Client: What surface of the target does this binder cover? The target is a bacterial kinase, possibly just one domain of it, and the binder is an 89-residue minibinder.

Target: MTQDEIKRICEKRFLELGANKIELQPSGKCWTLNGDFFKVTTLQSWWILEWTDNRSYASNDCFEDVDPMPYDISKTDILEQTNLLLLK

Starting design: MTPEEREESIRIGQAFLKAELKHQKRAKREGKSPDEVAYTPEEMEIVRKLKAAHEIEKNDPEFMALHGPWSEYVDQAFEQQAEYERRNQ

A model of the two together, with the target as the first chain:
């Protein structure tokens, strides 16, 4: 999968679960649902789901949970990992 | 490498990336540089596993071509932790 495909799948799932996009300073955009903060980060070799329940950690891009995953992954597994992150 | 060895080495590499990211983000939360924050015992166990896996991987050119970047970080993690422990005896 590509970086754009991963982000599209994850963010569509975020929306389906009722999450909202927010802007935090200085870190920038992330998502929030039920007091939690999370995002998907795409790097050259890995993509990462990131989560924290601490606004300050989200604002400073130091999320507590980080789950790096390869791009060789199915859509089903992407959705499963996204659900595990949001439905803790 | 056997298929089992290959699968385990890939799994260890993913676990190491997670451990390194957690260590770097923890240092950031504490307002410190990464060399001022210890790896946890769990994180260090993963670093040791990666070092052991590298001793096998380095003799497999196909594996090294696909996954070799992992091994370059293991020596950095060991050196950083050893220096931390020396400074904080």
């Amino acid at each position: 999968m590509t970086q754009d495909e991963i982000k599209r799948i994850c963010e569509k799932r975020f929306l389906e679960l009722g999450a909202n996009k927010i802007e935090l300073q200085p870190s920038g955009k992330c998502w929030t649902l039920n007091g939690d903060f999370f995002k998907v980060t795409t790097l050259q070799s890995w993509w990462i789901l990131e989560w924290t329940d601490n606004r300050s950690y989200a604002s400073n891009d130091c999320f507590e949970d980080v789950d790096p995953m390869p791009y060789d992954i199915s859509k089903t597994d992407i959705l499963e990992q996204t659900n595990l992150l949001l439905l803790k | 490498m056997t298929p089992e060895e290959r699968e385990e080495s890939i799994r260890i590499g993913q676990a190491f990336l997670k451990a390194e990211l957690k260590h770097q983000k923890r240092a950031k939360r504490e307002g410190k540089s990464p060399d001022e924050v210890a790896y946890t015992p769990e994180e260090m166990e993963i670093v040791r596993k990666l070092k052991a896996a590298h001793e096998i991987e380095k003799n497999d050119p196909e594996f090294m071509a696909l996954h070799g970047p992992w091994s370059e970080y293991v020596d950095q993690a060991f050196e950083q932790q050893a220096e931390y422990e020396r400074r904080n005896q």

Consultant: It covers a strand and its neighboring loops. At one end the target offers nonpolar Trp46 and Pro68, and at the other Tyr57, Asn60 and Cys62, with acidic Glu50, Asp61, Glu64 and Asp67 along the way. The binder lays its first helix across this surface. All the structures and binding effects we discuss are computed predictions rather than measurements.

Client: What does R29W do?

Consultant: The binder's Arg29, in the first helix, rests against the target's Tyr57, Cys62 and Glu64 and hydrogen-bonds to the Cys62 backbone. With tryptophan, the design is predicted to bind more weakly. Its placement on the target is uncertain, but the rigid ring probably cannot reproduce arginine's hydrogen bonding. The start remains the working design.

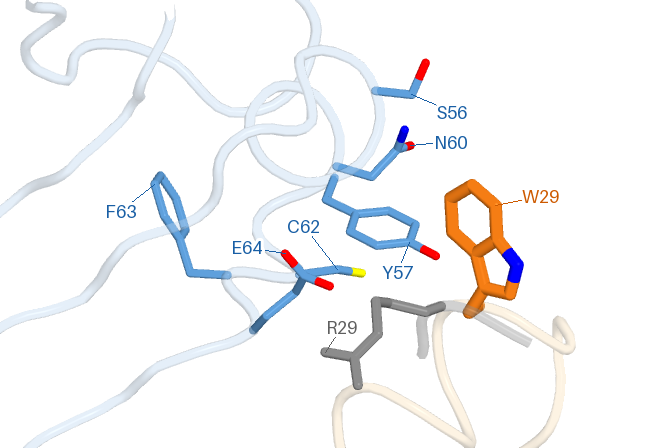
R29W, with the old side chain gray, the new one orange, and target residues including Tyr57, Cys62 and Glu64 blue. These views use one predicted model apiece and draw its polar contacts as dashes; the text counts only contacts that most of the models share.

Client: And K22N, on the same helix?

Consultant: Lys22 only grazes the target's Glu64, Asp65 and Val66. This design is predicted to bind much more weakly, and no reliable binding arrangement emerges. Such light contacts don't explain the loss, though removing a positive charge near acidic residues, or asparagine's poor fit to helices, may contribute.

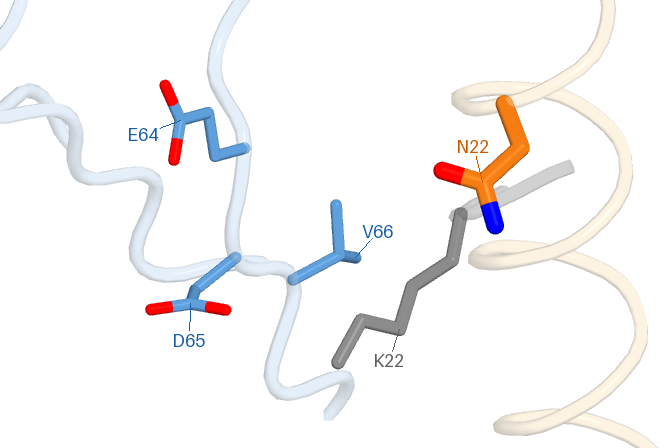
K22N beside the target's Glu64, Asp65 and Val66.

Client: What about Q14L and K28M together?

Consultant: Both lie in the first helix. Gln14 touches the target's Trp46, while Lys28 lies against Cys62 and hydrogen-bonds to the Asn60 backbone. The pair is predicted to bind far more weakly. There are no trustworthy new contacts to read, and this design alone cannot apportion the loss.

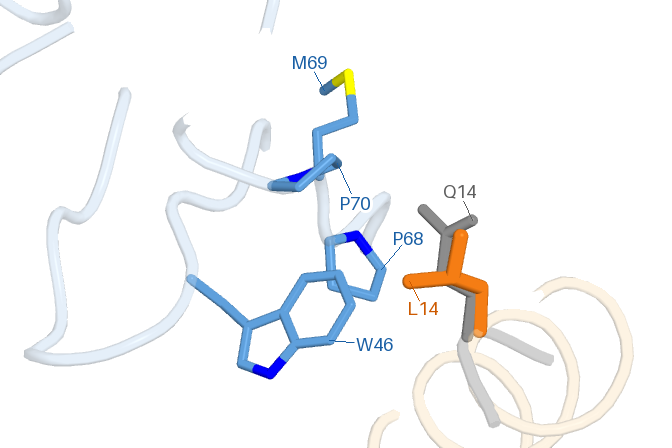
Q14L, laid onto the earlier design's pose, near target Trp46, Pro68, Met69 and Pro70.

Client: How does L50Q fare?

Consultant: Leu50 sits in the binder's second helix and has no lasting contact with the target. The variant is predicted to bind more tightly and becomes the working design. Gln50 makes no steady contact either, and the binder's Leu21 loses touch with the target's Pro68, so the contacts don't account for the gain.

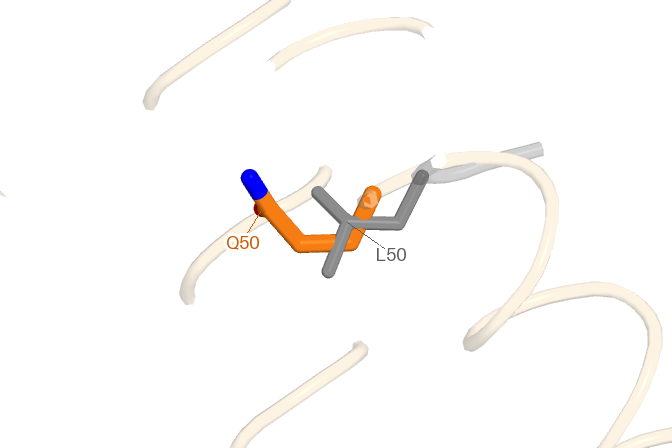
L50Q, with no target residue close enough to be drawn.

Client: With Gln50 in place, what does K28M do alone?

Consultant: It replaces the lysine that reaches the target's Asn60 backbone and Cys62. The prediction is that it binds much more weakly. No dependable placement emerges. Methionine has similar length but no charged amino group, so the missing hydrogen bond or charge is a likely cause. This change may also have been enough to undermine the earlier pair.

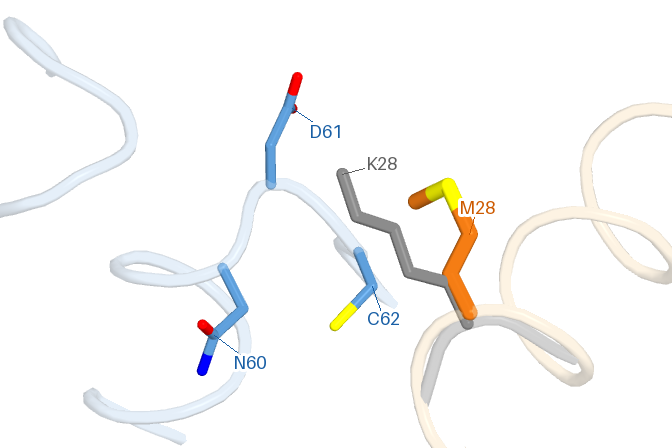
K28M, laid onto the earlier design's pose, near target Asn60, Asp61 and Cys62.

Client: And Q14V?

Consultant: In the working design, Gln14 touches the target's Trp46 and also hydrogen-bonds to the Pro68 backbone. With valine there, the design is predicted to bind far more weakly. Its contacts are unresolved. Valine branches right beside the backbone, which may strain the helix or fit this spot awkwardly.

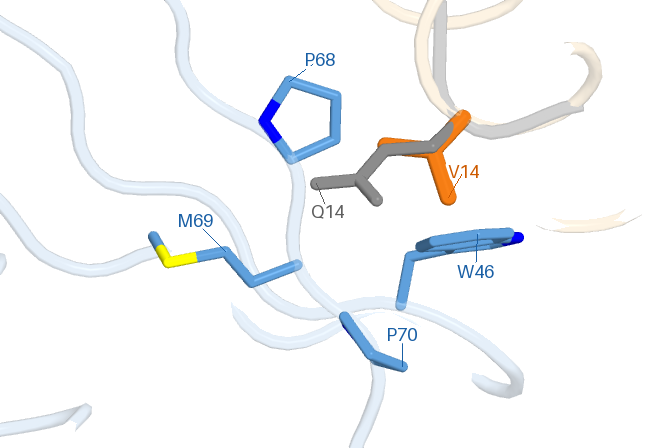
Q14V, laid onto the earlier design's pose, near target Trp46, Pro68, Met69 and Pro70.

Client: What happens with K28T?

Consultant: Again, Lys28 starts out against the target's Cys62, bonded to the Asn60 backbone. The threonine design is predicted to bind more weakly. Thr28 keeps the Cys62 contact but not the hydrogen bond, probably because it is too short. The binder's Arg29 also loses a hydrogen bond that it makes to the target's Phe63 backbone in the working design.

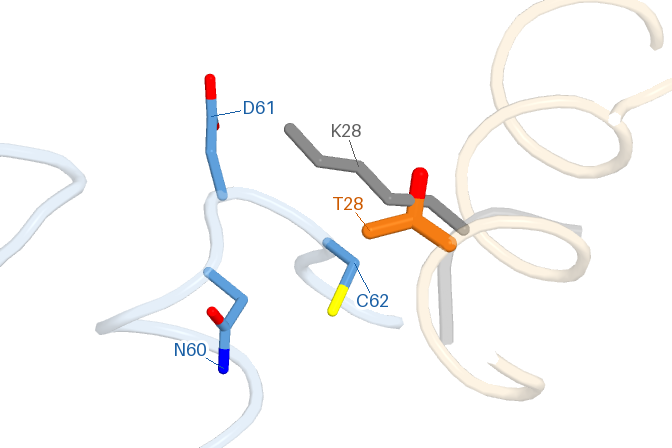
K28T beside the target's Asn60, Asp61 and Cys62.

Client: How about R29M?

Consultant: The working design's Arg29 touches the target's Tyr57, Cys62 and Glu64 and bonds to the backbones of Cys62 and Phe63. Swapping in methionine gives a design predicted to bind much more weakly. It has no well-defined position on the target. A long, flexible chain seems insufficient without arginine's charged, hydrogen-donating tip.

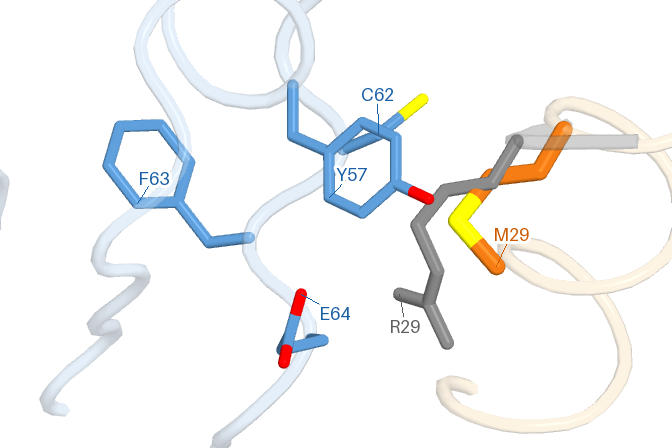
R29M beside the target's Tyr57, Cys62, Phe63 and Glu64.

Client: And R29F?

Consultant: This replaces the same arginine, next to the target's Tyr57 and bonded to the Cys62 and Phe63 backbones. It too is predicted to bind far more weakly, with no convincing placement. Phenylalanine could in principle stack against tyrosine, but its ring cannot donate those hydrogen bonds, which probably matters more.

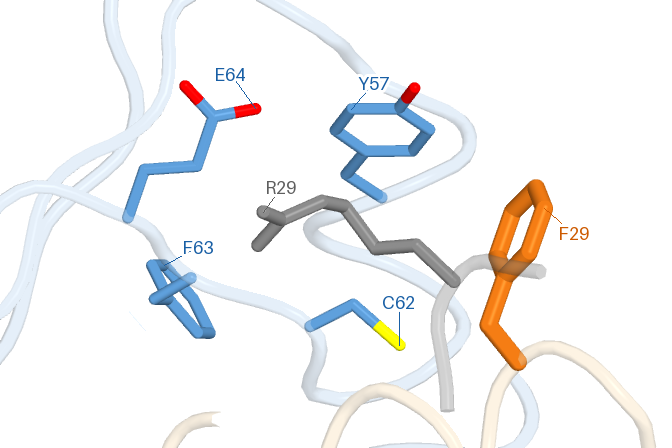
R29F beside the target's Tyr57, Cys62, Phe63 and Glu64.

Client: What does reversing a charge with K28E do?

Consultant: Lys28 contacts the target's Asn60 and Cys62, on either side of Asp61. The glutamate version is predicted to bind much more weakly. Its contacts cannot be assigned, but a carboxylate cannot donate to a backbone carbonyl, and Asp61 may repel it.

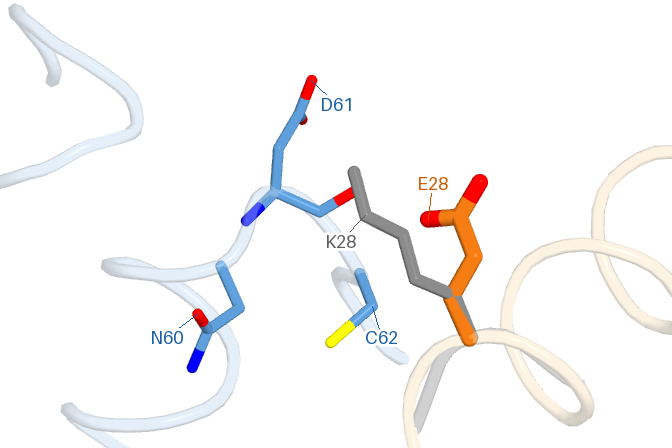
K28E, laid onto the earlier design's pose, near target Asn60, Asp61 and Cys62.

Client: And K28L?

Consultant: The lysine provides both contact with the target's Cys62 and the bond to Asn60. With leucine, the binder is predicted to bind far more weakly and finds no clear seat. Methionine, threonine, glutamate and leucine all lack a positive tip on a long chain, which is plausibly what this position needs.

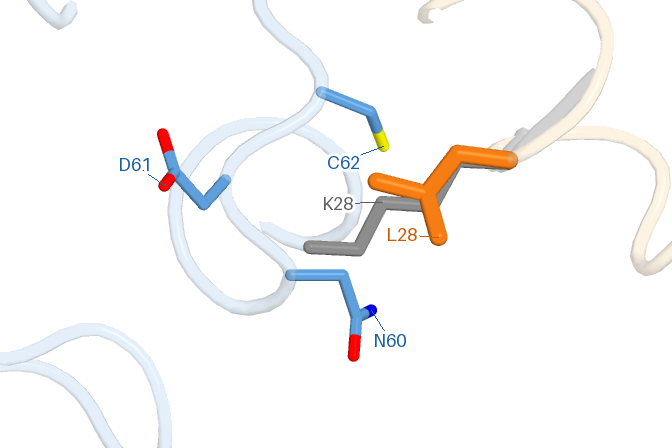
K28L, laid onto the earlier design's pose, near target Asn60, Asp61 and Cys62.

Client: What about K18I with K22M?

Consultant: Lys18, in the first helix, forms a salt bridge with the target's Asp67 and leans on Pro68, while Lys22 skims Glu64, Asp65 and Val66. Together the changes give a design predicted to bind much more weakly, in an uncertain orientation. Removing two positive charges opposite an acidic strand is a plausible cause, though neither change is isolated.

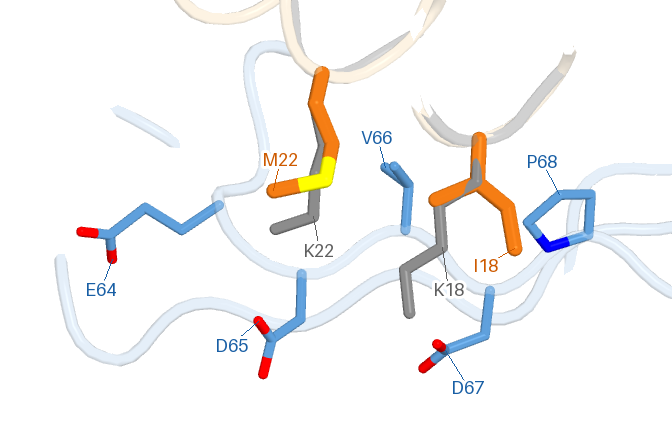
K18I and K22M, laid onto the earlier design's pose, near target Glu64 through Pro68.

Client: How does R29D fare?

Consultant: Arg29 lies against the target's Tyr57, Cys62 and Glu64, with its bonds to the Cys62 and Phe63 backbones. The aspartate design is predicted to bind far more weakly. No credible arrangement emerges. Aspartate is short, cannot donate those bonds, and probably puts negative charge near Glu64. The working design still carries only L50Q.

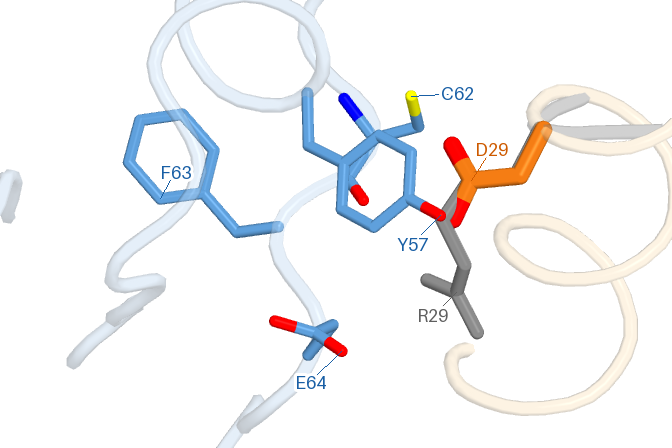
R29D, laid onto the earlier design's pose, near target Tyr57, Cys62, Phe63 and Glu64.

Client: And Q14A?

Consultant: Gln14 touches the target's Trp46 and bonds to the Pro68 backbone. With alanine, the design is predicted to bind more tightly, so the change joins the working design. Ala14 keeps the Trp46 contact without the hydrogen bond. The binder's Ile10 now reaches the target's Trp46 and Pro70, while its Leu21 loses a contact with the target's Ile48. Alanine favors helices and may let this end settle closer. Since it also lacks glutamine's hydrogen bond, valine's problem is more likely its shape.

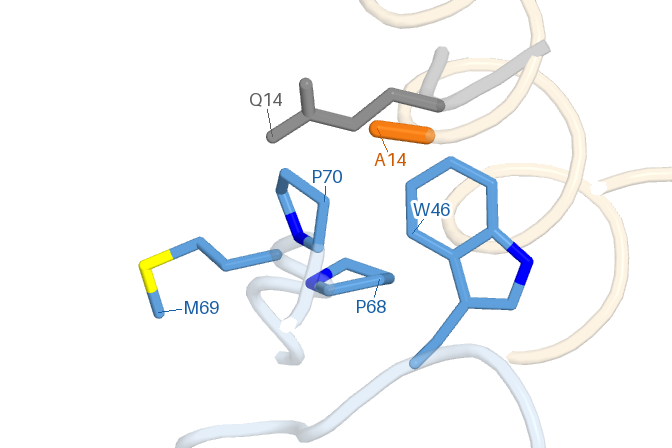
Q14A beside the target's Trp46, Pro68, Met69 and Pro70.

Client: What do K25V and R29L do together?

Consultant: Lys25, in the first helix, forms salt bridges with the target's Glu50 and Asp61, bonds to the Asp61 backbone, and touches Cys62 and Val66. Arg29 meets the target's Tyr57, Cys62 and Glu64 and bonds to the Cys62 backbone. This design is predicted to bind much more weakly, and neither change is kept. Val25 touches only Cys62, and Leu29 only Tyr57 and Cys62. Losing the salt bridges and hydrogen bonds probably explains the drop, but each change's share is unknown.

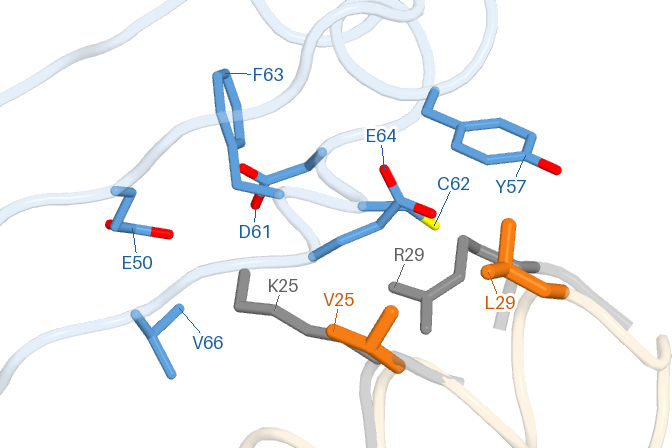
K25V and R29L with target residues including Glu50, Tyr57, Asp61 and Cys62.

Client: How about L66E?

Consultant: The binder's Leu66, in the third helix, hydrogen-bonds through its own backbone to the target's Ser45. The glutamate variant is predicted to bind more tightly and becomes the working design. Glu66 makes the same backbone bond, so the contacts leave the improvement unexplained.

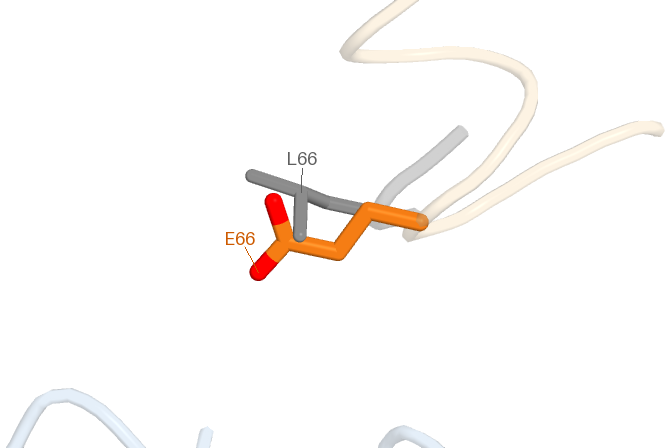
L66E, with no target residue close enough to be drawn.

Client: And A14F with E20Y?

Consultant: Ala14 touches the target's Trp46, while Glu20, also in the first helix, has no persistent target contact. The combination is predicted to bind more tightly, and both changes are carried forward. Phe14 lies against the target's Trp46, Pro68, Met69 and Pro70, whereas Tyr20 makes no steady contact. The binder's Leu21 regains Pro68, and its Pro69 and Tyr73 now meet Trp46. In exchange, its Ile10 leaves Trp46 and Pro70, and its Lys22 loses a hydrogen bond to the target's Glu64 backbone. Phenylalanine may cover this nonpolar patch without valine's awkward branching, but its effect cannot be separated from that of E20Y.

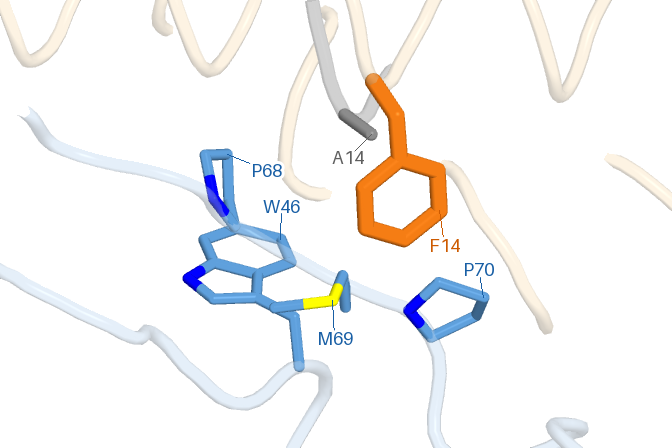
A14F beside the target's Trp46, Pro68, Met69 and Pro70.

Client: Which design ranks best overall?

Consultant: That one. It differs from the start by Q14F, E20Y, L50Q and L66E, and is predicted to bind far more tightly, with a confidently modelled interface.

Final design: MTPEEREESIRIGFAFLKAYLKHQKRAKREGKSPDEVAYTPEEMEIVRKQKAAHEIEKNDPEFMAEHGPWSEYVDQAFEQQAEYERRNQ

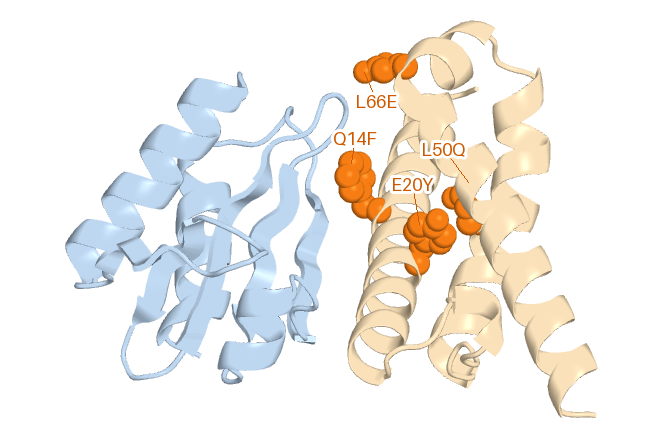
The whole final complex, with the target pale blue, the binder pale orange, and side chains that differ from the start as orange spheres.

Client: So what does this target want from a binder?

Consultant: The predictions favor a helix with a charged stretch and a nonpolar one. The charged stretch needs long, positive side chains that donate hydrogen bonds. The binder's Lys18 pairs with the target's Asp67, and its Lys25 with Glu50 and Asp61. Its Lys28 reaches the target's backbone at Asn60, and its Arg29 at Cys62 and Phe63. Keeping Lys22 is favored too, despite its light contacts.

Over the target's Trp46, Val66 and Pro68, the predictions favor nonpolar and aromatic side chains: the binder's Phe14, Leu17 and Leu21, with Pro69 and Tyr73 from the third helix. Alanine also serves at position 14, and phenylalanine is assessed only alongside Tyr20. The binder's Gln50 and Glu66 are preferred to leucine for reasons the contacts don't reveal.

The predictions argue against valine at position 14, and against trading those lysines or Arg29 for nonpolar, short polar or acidic side chains.